Engineer: Which surface does this nanobody cover on universal stress protein MSMEG_4207, from Actinomycetota?

The target sequence is: MIVVGYSADPFGRAAVEHGIEEAKRRDTGLLVINATAGDAYVDARFARSGEVHDVEAHLQDSGVPFEIRQPVGVDATEELLTAMDSPDAELLVIGIRHRNPVGKLLLGSVAQRLLLECPKPVLAVKPHGF

The starting nanobody is: QVQLQESGGGLVQAGGSLRLSCAASGQTLSTYDVGWFRQAPGKEREFVALILGSNGSTYYADSVQGRFTISRDNAETTVYLQMNSLKPEDTAVYYCAANGNGISKRAEGYDYWGQGTQVTVSS

Predicted complex (target, then binder):
């Protein structure tokens, strides 16, 4: 099983694209975790539901077996690390920013923690132009 | 702990049909992904079909797509494999397997296995 850290941005989409390729290569399935917390649940949930619908359609078209989880109000790092505790989890795929808005390389606190604390392989991917 | 038993195997002519059953004892399969695998003599065990516990989605090996259908009974204690338009290449021991830990098409991803049922397709 490939675990994908998803967010509704180019980094999350790149992680899903690479997760699909890895699942096909390894003949396995995807667990896509959208660990987004929002203070405006109604509006954020509608927008995220629309984004999740588009990601779901893309995953369906891939032919890869998948599940999407959308835990709300929880730590994204903990959800991803907990999913990686499964015996079937073999790879964590996350998107990372190549540069911050001022052009310097920036590794966010979530990405840094996942790279250091995940006891299994982590594939960090960058979307084009970021 | 899940105990699985396959049934419905046998001898059939090419172009014929069989339905395999995978029964669980002691609990339902509602929270498990259930897969069918097959092993021909001298070959490795290969994926045939999968039904997800989370949403009931189904997936098939390319070799059986459009001919085989995986399904589950309403009580979620039995998983079926309907095999239509059978070919001699479908001859194998068929195994059902259950996985509660993740999603996989590889045999190594499955924790619980049935004993297998023989399917023989004559030309």
């Amino acid at each position: 099983m490939i675990v994908v850290g998803y967010s509704a941005d180019p980094f999350g989409r790149a992680a899903v694209e690479h997760g699909i390729e890895e699942a096909k290569r390894r003949d396995t399935g995807l667990l896509v975790i959208n660990a987004t917390a929002g203070d405006a649940y109604v509006d954020a949930r509608f927008a995220r539901s629309g984004e999740v619908h588009d990601v779901e359609a893309h995953l369906q078209d891939s032919g890869v077996p998948f599940e999407i989880r959308q835990p709300v109000g929880v730590d994204a790092t903990e959800e991803l690390l907990t999913a990686m505790d499964s015996p079937d989890a073999e790879l964590l795929v996350i998107g990372i920013r190549h540069r911050n808005p001022v052009g310097k390389l920036l590794l966010g606190s979530v990405a840094q923690r996942l790279l250091l604390e995940c006891p299994k392989p982590v594939l960090a991917v960058k979307p084009h132009g970021f | 702990q899940v105990q699985l038993q396959e049934s419905g195997g046998g001898l059939v002519q090419a172009g014929g049909s069989l339905r395999l059953s995978c029964a669980a004892s002691g609990q339902t399969l509602s929270t498990y992904d259930v897969g069918w695998f097959r092993q021909a003599p001298g070959k490795e065990r290969e994926f045939v079909a999968l039904i997800l516990g989370s949403n009931g989605s189904t997936y098939y090996a390319d070799s059986v797509q459009g001919r085989f259908t995986i399904s589950r009974d309403n009580a979620e204690t039995t998983v079926y494999l309907q095999m239509n338009s059978l070919k001699p290449e479908d001859t194998a021991v068929y195994y059902c397997a259950a996985n509660g830990n993740g999603i996989s098409k590889r045999a190594e991803g499955y924790d619980y296995w049935g004993q297998g049922t023989q399917v023989t397709v004559s030309s």

Analyst: It covers a patch made largely of loops, taking in target residues R26 to L30, G63 to E67, and S86 to E90. The target offers exposed backbone at T28 and G29, a nonpolar ring at P65, and acidic side chains at D27, D88 and E90. The binder meets it with CDR3, helped by CDR2. Numbering runs sequentially along each chain, not by an antibody scheme. All structures and changes in binding here are computed predictions, not measurements.

Engineer: The first round tries N101K/I103L/S104V in the binder's CDR3. What happens?

Analyst: The modelled interface deteriorates sharply. In the starting binder, N101 makes a backbone hydrogen bond to target S86, and S104 grazes target T28 and G29. Binder I103 bonds through its backbone to those same two residues and rests against target P65, F66 and E67. The variant cannot be placed reliably, so no single swap takes the blame. The start remains the parent sequence, the best design so far.

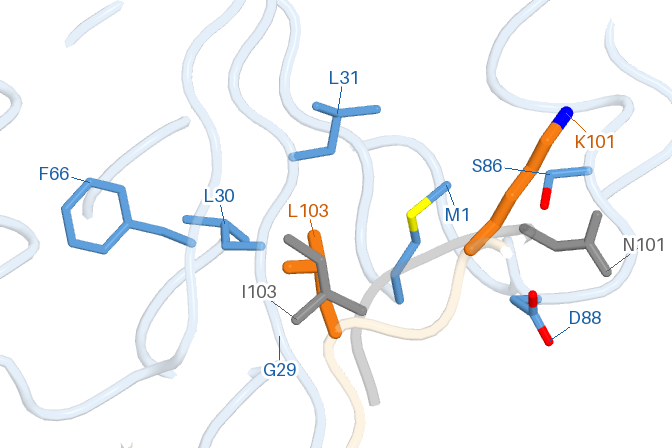
I103L and N101K are shown near target G29, F66, S86 and D88, with old side chains gray, new ones orange and target residues blue. The close-ups each come from a single predicted structure, whose polar contacts are dashed; the text counts only contacts that most of the models share.

Engineer: What about G100A/N101D/G109S, also in CDR3?

Analyst: The modelled interface improves, and this becomes the parent sequence. Binder position 100 still has no stable contact, D101 keeps the backbone bond to target S86 and the packing on target P87, and S109 only brushes target D88, as glycine does. These contacts don't explain the gain, and the three swaps share the credit.

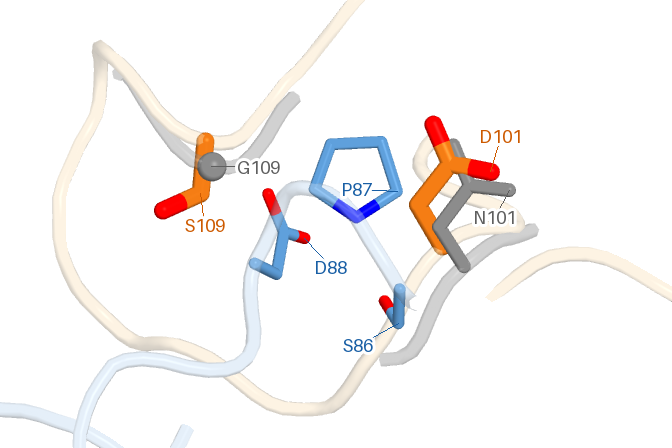
N101D and G109S are shown with target S86, P87 and D88.

Engineer: How does S109Y fare on that parent?

Analyst: It makes the modelled interface deteriorate, so serine stays. Tyrosine lies against target D88 and reaches target E90 with a hydrogen bond, while binder G102 gains a backbone bond to D88. The added contacts don't account for the loss, though a bulky ring may be costly to fit beside these acids.

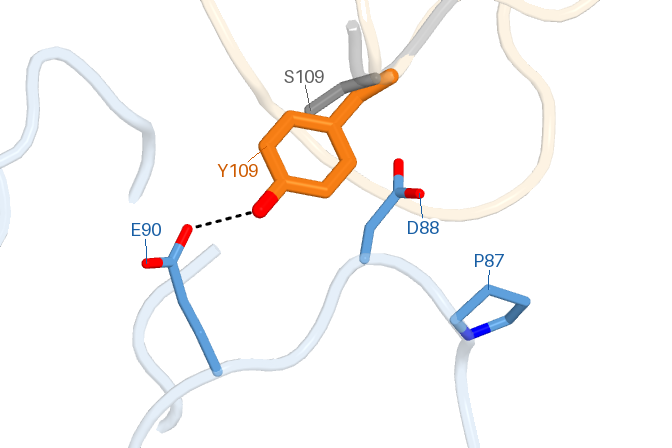
S109Y appears beside target P87, D88 and E90.

Engineer: And N99D/G102L/I103L in the same loop?

Analyst: The modelled interface deteriorates badly. In the parent, binder N99 hydrogen-bonds to target D88, G102 sits close to target M1, S86 and D88, and I103 bridges the target's G29 and P65 loops. No dependable pose emerges for the variant. Aspartate may repel D88, or the leucines may crowd the site, but these effects aren't separated.

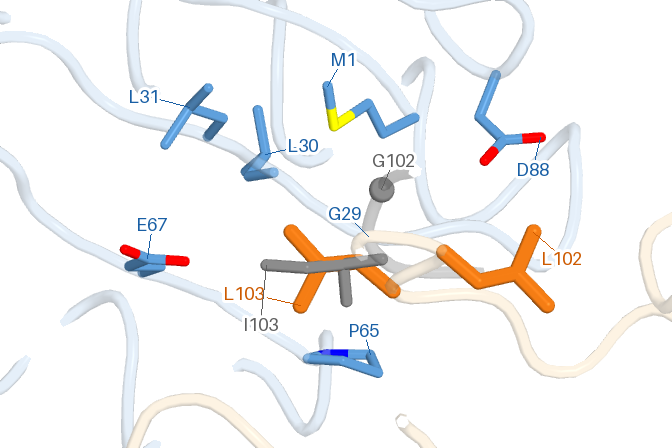
I103L and G102L are drawn among target M1, G29, P65, E67 and D88.

Engineer: What does Y59V/R106N/S109N do, across CDR2 and CDR3?

Analyst: It brings a large deterioration in the modelled interface, with no trustworthy placement. Binder Y59 normally covers target V64 and P65 and bonds to the backbone of target F66. Binder R106 bonds to the target's R26 backbone and forms a salt bridge with its E90. Removing both the ring and the charge plausibly matters more than changing the lightly engaged S109.

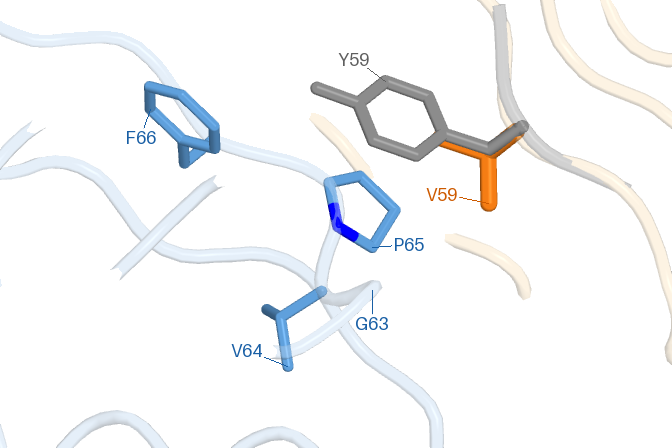
Y59V is laid onto the earlier design's pose beside target G63, V64, P65 and F66.

Engineer: How about D33N, in CDR1?

Analyst: With this swap the modelled interface improves, and N33 joins the parent sequence. Neither residue makes steady contact with the target, but binder G102 gains a backbone hydrogen bond to target D88. Removing a negative charge may help CDR3 settle or ease the approach to an acidic patch, so the benefit looks indirect.

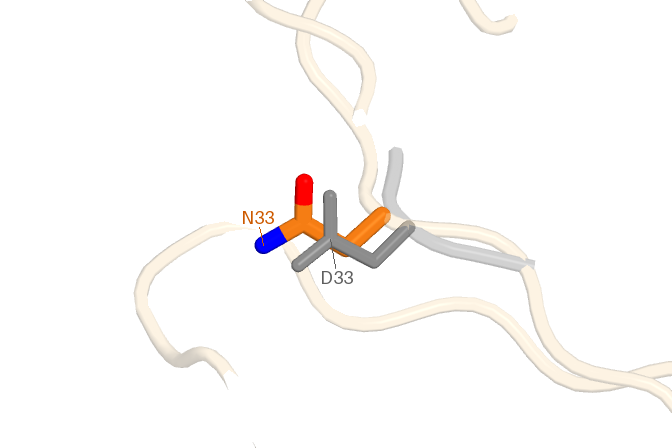
D33N is shown with no target residue near enough to draw.

Engineer: What comes of R106K in CDR3?

Analyst: The modelled interface deteriorates steeply. Lysine keeps the bond to the target's R26 backbone and the salt bridge with its E90, but leans on target R26 instead of D27. Next door, binder K105 loses its backbone pairing with D27. Charge alone is apparently insufficient, and arginine's longer reach and flat end may help position the loop.

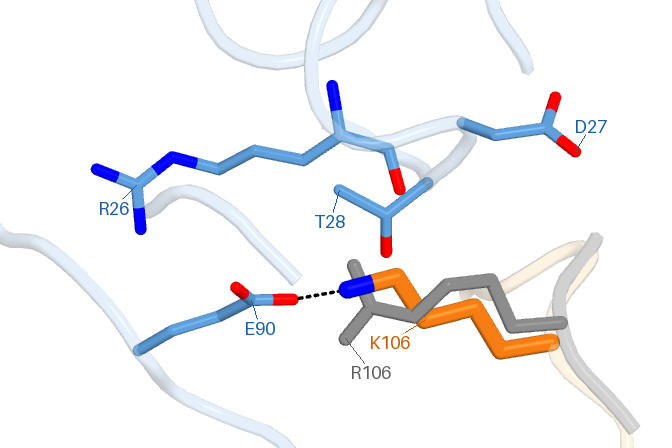
R106K is shown with target R26, D27, T28 and E90.

Engineer: And the CDR3 combination G102R/I103V/S109G?

Analyst: That round leaves the modelled interface far worse. Binder R102 lacks glycine's backbone bond to target D88. Binder V103 still touches target P65, F66 and E67 but loses target M1, T28 and G29, while position 109 stays marginal. Binder S104 gains a bond to D88, yet Y59, N99 and K105 lose hydrogen bonds. The pattern suggests that the whole loop shifts.

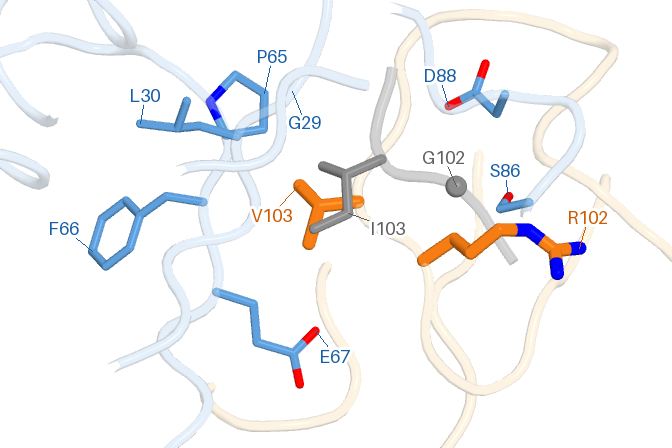
I103V and G102R appear with target G29, P65, F66, E67, S86 and D88.

Engineer: What does S109A give?

Analyst: The modelled interface is essentially unchanged, and the parent keeps serine. Both side chains merely skim target D88, so the hydroxyl seems to contribute little in this parent. Considered alongside tyrosine, alanine suggests that a small residue suits this position.

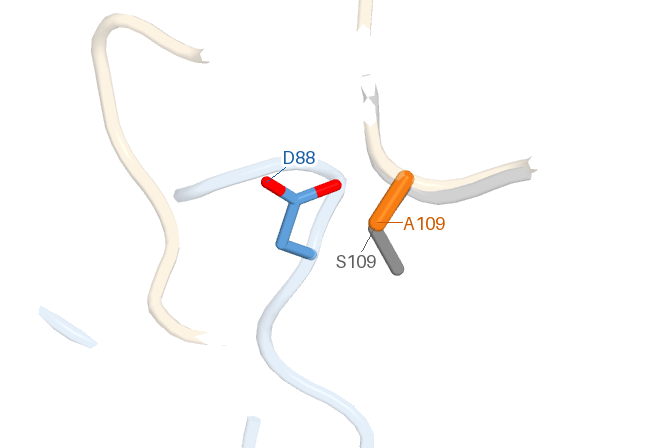
S109A is drawn next to target D88.

Engineer: What about G102R by itself?

Analyst: The modelled interface deteriorates greatly. Arginine lies against target D88, and binder S109 gains a hydrogen bond there, but the bonds to D88 from binder N99 and the backbone at 102 disappear. A positive charge beside an acid sounds attractive, yet this spot probably needs glycine's small size or backbone freedom.

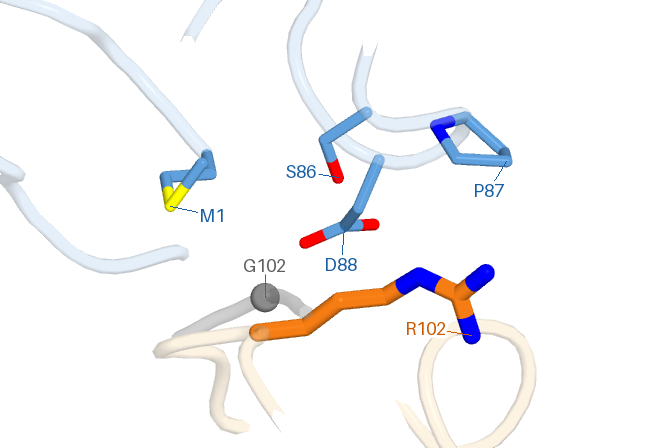
G102R is shown among target M1, S86, P87 and D88.

Engineer: How does S104A do, further along CDR3?

Analyst: A large deterioration of the modelled interface follows. Serine only grazes target D27, T28 and G29, whereas alanine presses on T28. Meanwhile binder I103 loses contact with target F66, and binder K105 loses its backbone pairing with D27. Serine may support the loop's shape, which would make it valuable despite its light contact.

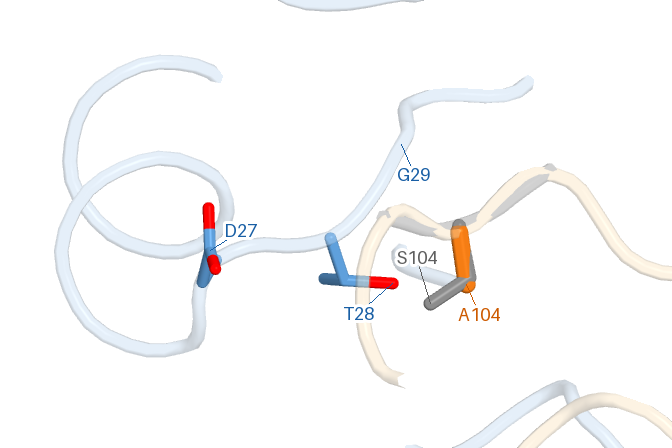
S104A appears beside target D27, T28 and G29.

Engineer: And L50N/Y59G/I103L, spanning CDR2 and CDR3?

Analyst: The modelled interface deteriorates severely. Binder L50, Y59 and I103 all gather around target P65 in the parent, and the variant finds no convincing pose. Making one side chain polar, deleting another and reshaping the third probably dismantles the proline's nonpolar cover, although their individual costs are unknown.

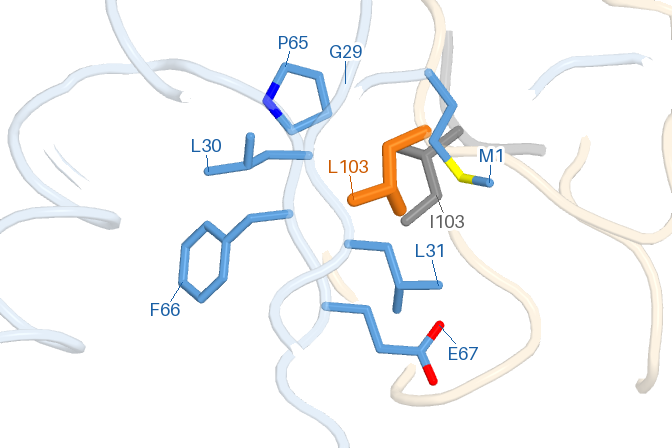
I103L is overlaid on the earlier design's pose near target M1, G29, P65, F66 and E67.

Engineer: What happens with I103P alone?

Analyst: It leaves the modelled interface much worse. Proline still contacts target G29, P65 and F66, but loses the packing on target M1 and E67 and the backbone bonds to target T28 and G29. It has no amide hydrogen to donate and restricts the backbone, which likely disrupts this pairing. Binder N99, G102 and K105 also lose hydrogen bonds, and binder D101 ends up near the like charge of target D88.

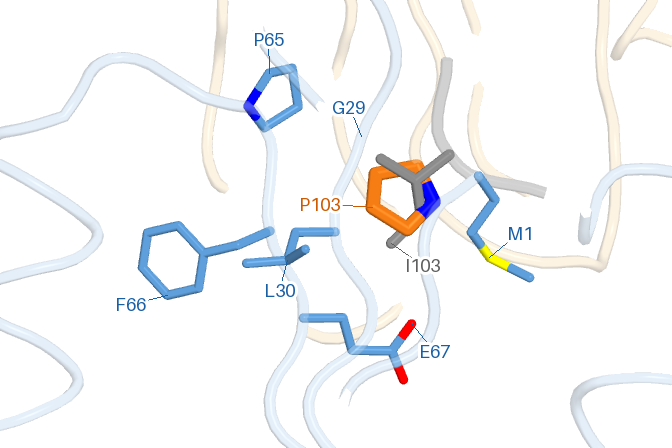
I103P is drawn with target M1, G29, P65, F66 and E67.

Engineer: How about S54R/Y59L in CDR2 together with K105P in CDR3?

Analyst: The modelled interface deteriorates heavily, and the binder's placement becomes uncertain. In the parent, binder S54 hardly reaches target E67, Y59 bonds to the target's F66 backbone, and K105 pairs with the target's D27 backbone while touching its P65. Leucine lacks tyrosine's hydroxyl and proline lacks an amide hydrogen, so either could contribute, as could the added arginine.

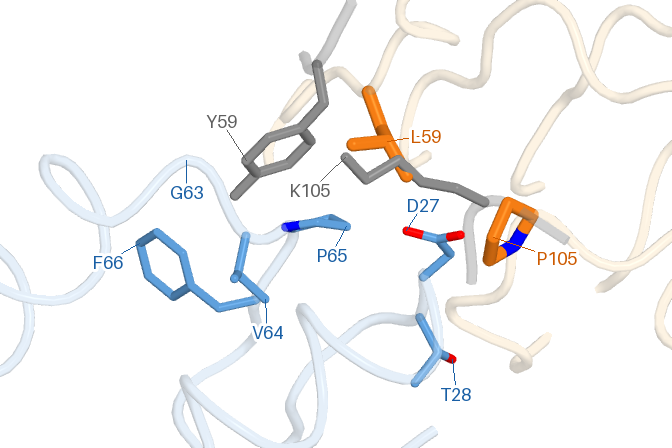
K105P and Y59L are shown near target D27, T28, V64, P65 and F66.

Engineer: What is the result of D101Y/S104F/R106M in CDR3?

Analyst: It is a major deterioration of the modelled interface, with no reliable pose. Binder D101 and S104 lie lightly against the target's S86 and T28 loops, respectively, where aromatic rings may not fit. Methionine also cannot replace the salt bridge from binder R106 to target E90. Any of these could be responsible.

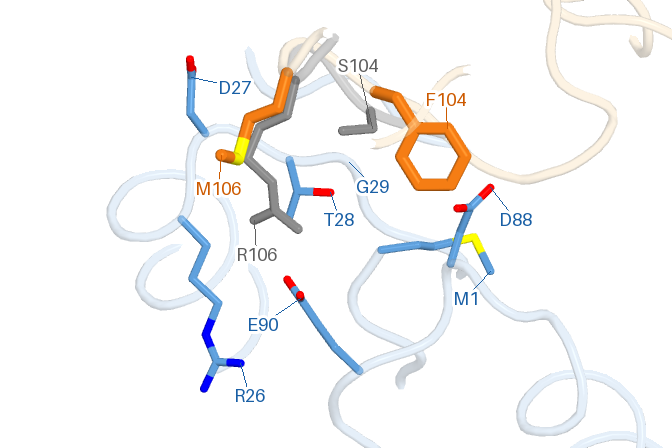
R106M and S104F are laid onto the earlier design's pose near target R26, D27, T28, D88 and E90.

Engineer: And K105R?

Analyst: The modelled interface holds about level, so the parent retains lysine. Arginine still rests against target D27 and P65, though the backbone pairing with D27 is gone. Either long, positive side chain seems to serve, and losing that bond is unlikely to explain the earlier setbacks by itself.

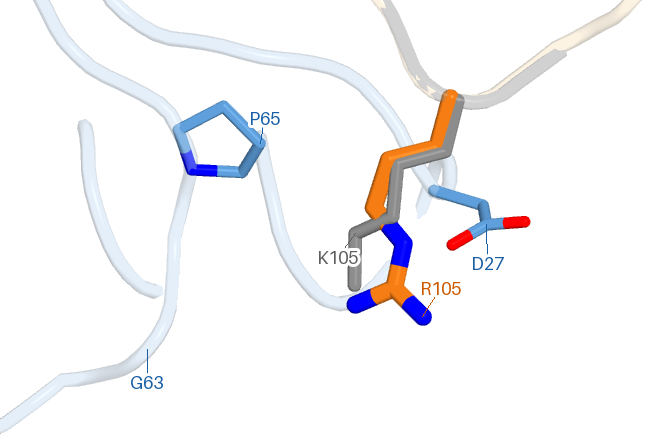
K105R appears with target D27, G63 and P65.

Engineer: What does N99L do, near the start of CDR3?

Analyst: The modelled interface improves, and L99 enters the parent sequence. Leucine gives up asparagine's hydrogen bond to target D88 and scarcely touches it. Binder G102 loses its bond there too, but the binder's I103 backbone and S109 now bond to D88, and binder D101 settles against target S86. The loop seems to find a better arrangement, so the old bonds at 99 and 102 appear replaceable.

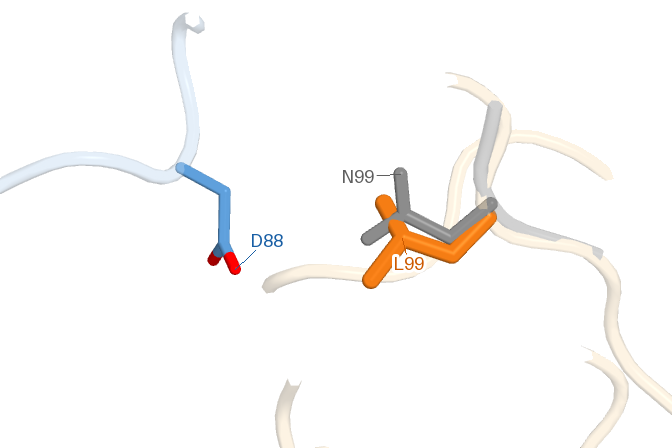
N99L is shown beside target D88.

Engineer: Which design comes out best overall?

Analyst: The one carrying D33N/N99L/G100A/N101D/G109S. Its modelled interface is far better than the starting one and is predicted with confidence.

Its sequence is: QVQLQESGGGLVQAGGSLRLSCAASGQTLSTYNVGWFRQAPGKEREFVALILGSNGSTYYADSVQGRFTISRDNAETTVYLQMNSLKPEDTAVYYCAALADGISKRAESYDYWGQGTQVTVSS

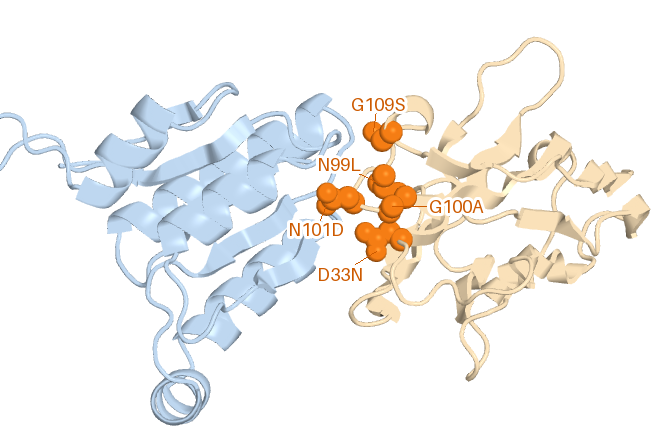
The whole final complex shows the target in pale blue and the binder in pale orange, with side chains that differ from the start as orange spheres.

Engineer: What does this target want from a binder?

Analyst: The predictions favor a CDR3 whose backbone pairs with the target's D27 to G29 loop, together with nonpolar cover for target P65. Binder I103 does both jobs, joined at P65 by L50 and the aromatic Y59, although those two are only changed in combinations. They favor arginine over lysine at binder 106, facing target R26, D27 and E90, while either serves at 105.

They also favor glycine at binder 102, serine at 104 and a small residue at 109, with leucine at 99 and neutral asparagine at 33. Binder A100 and D101 are supported only as a group with S109. The swaps to avoid are those that put proline into the paired backbone, add bulk at 102 or 109, replace S104, or strip the cover from target P65.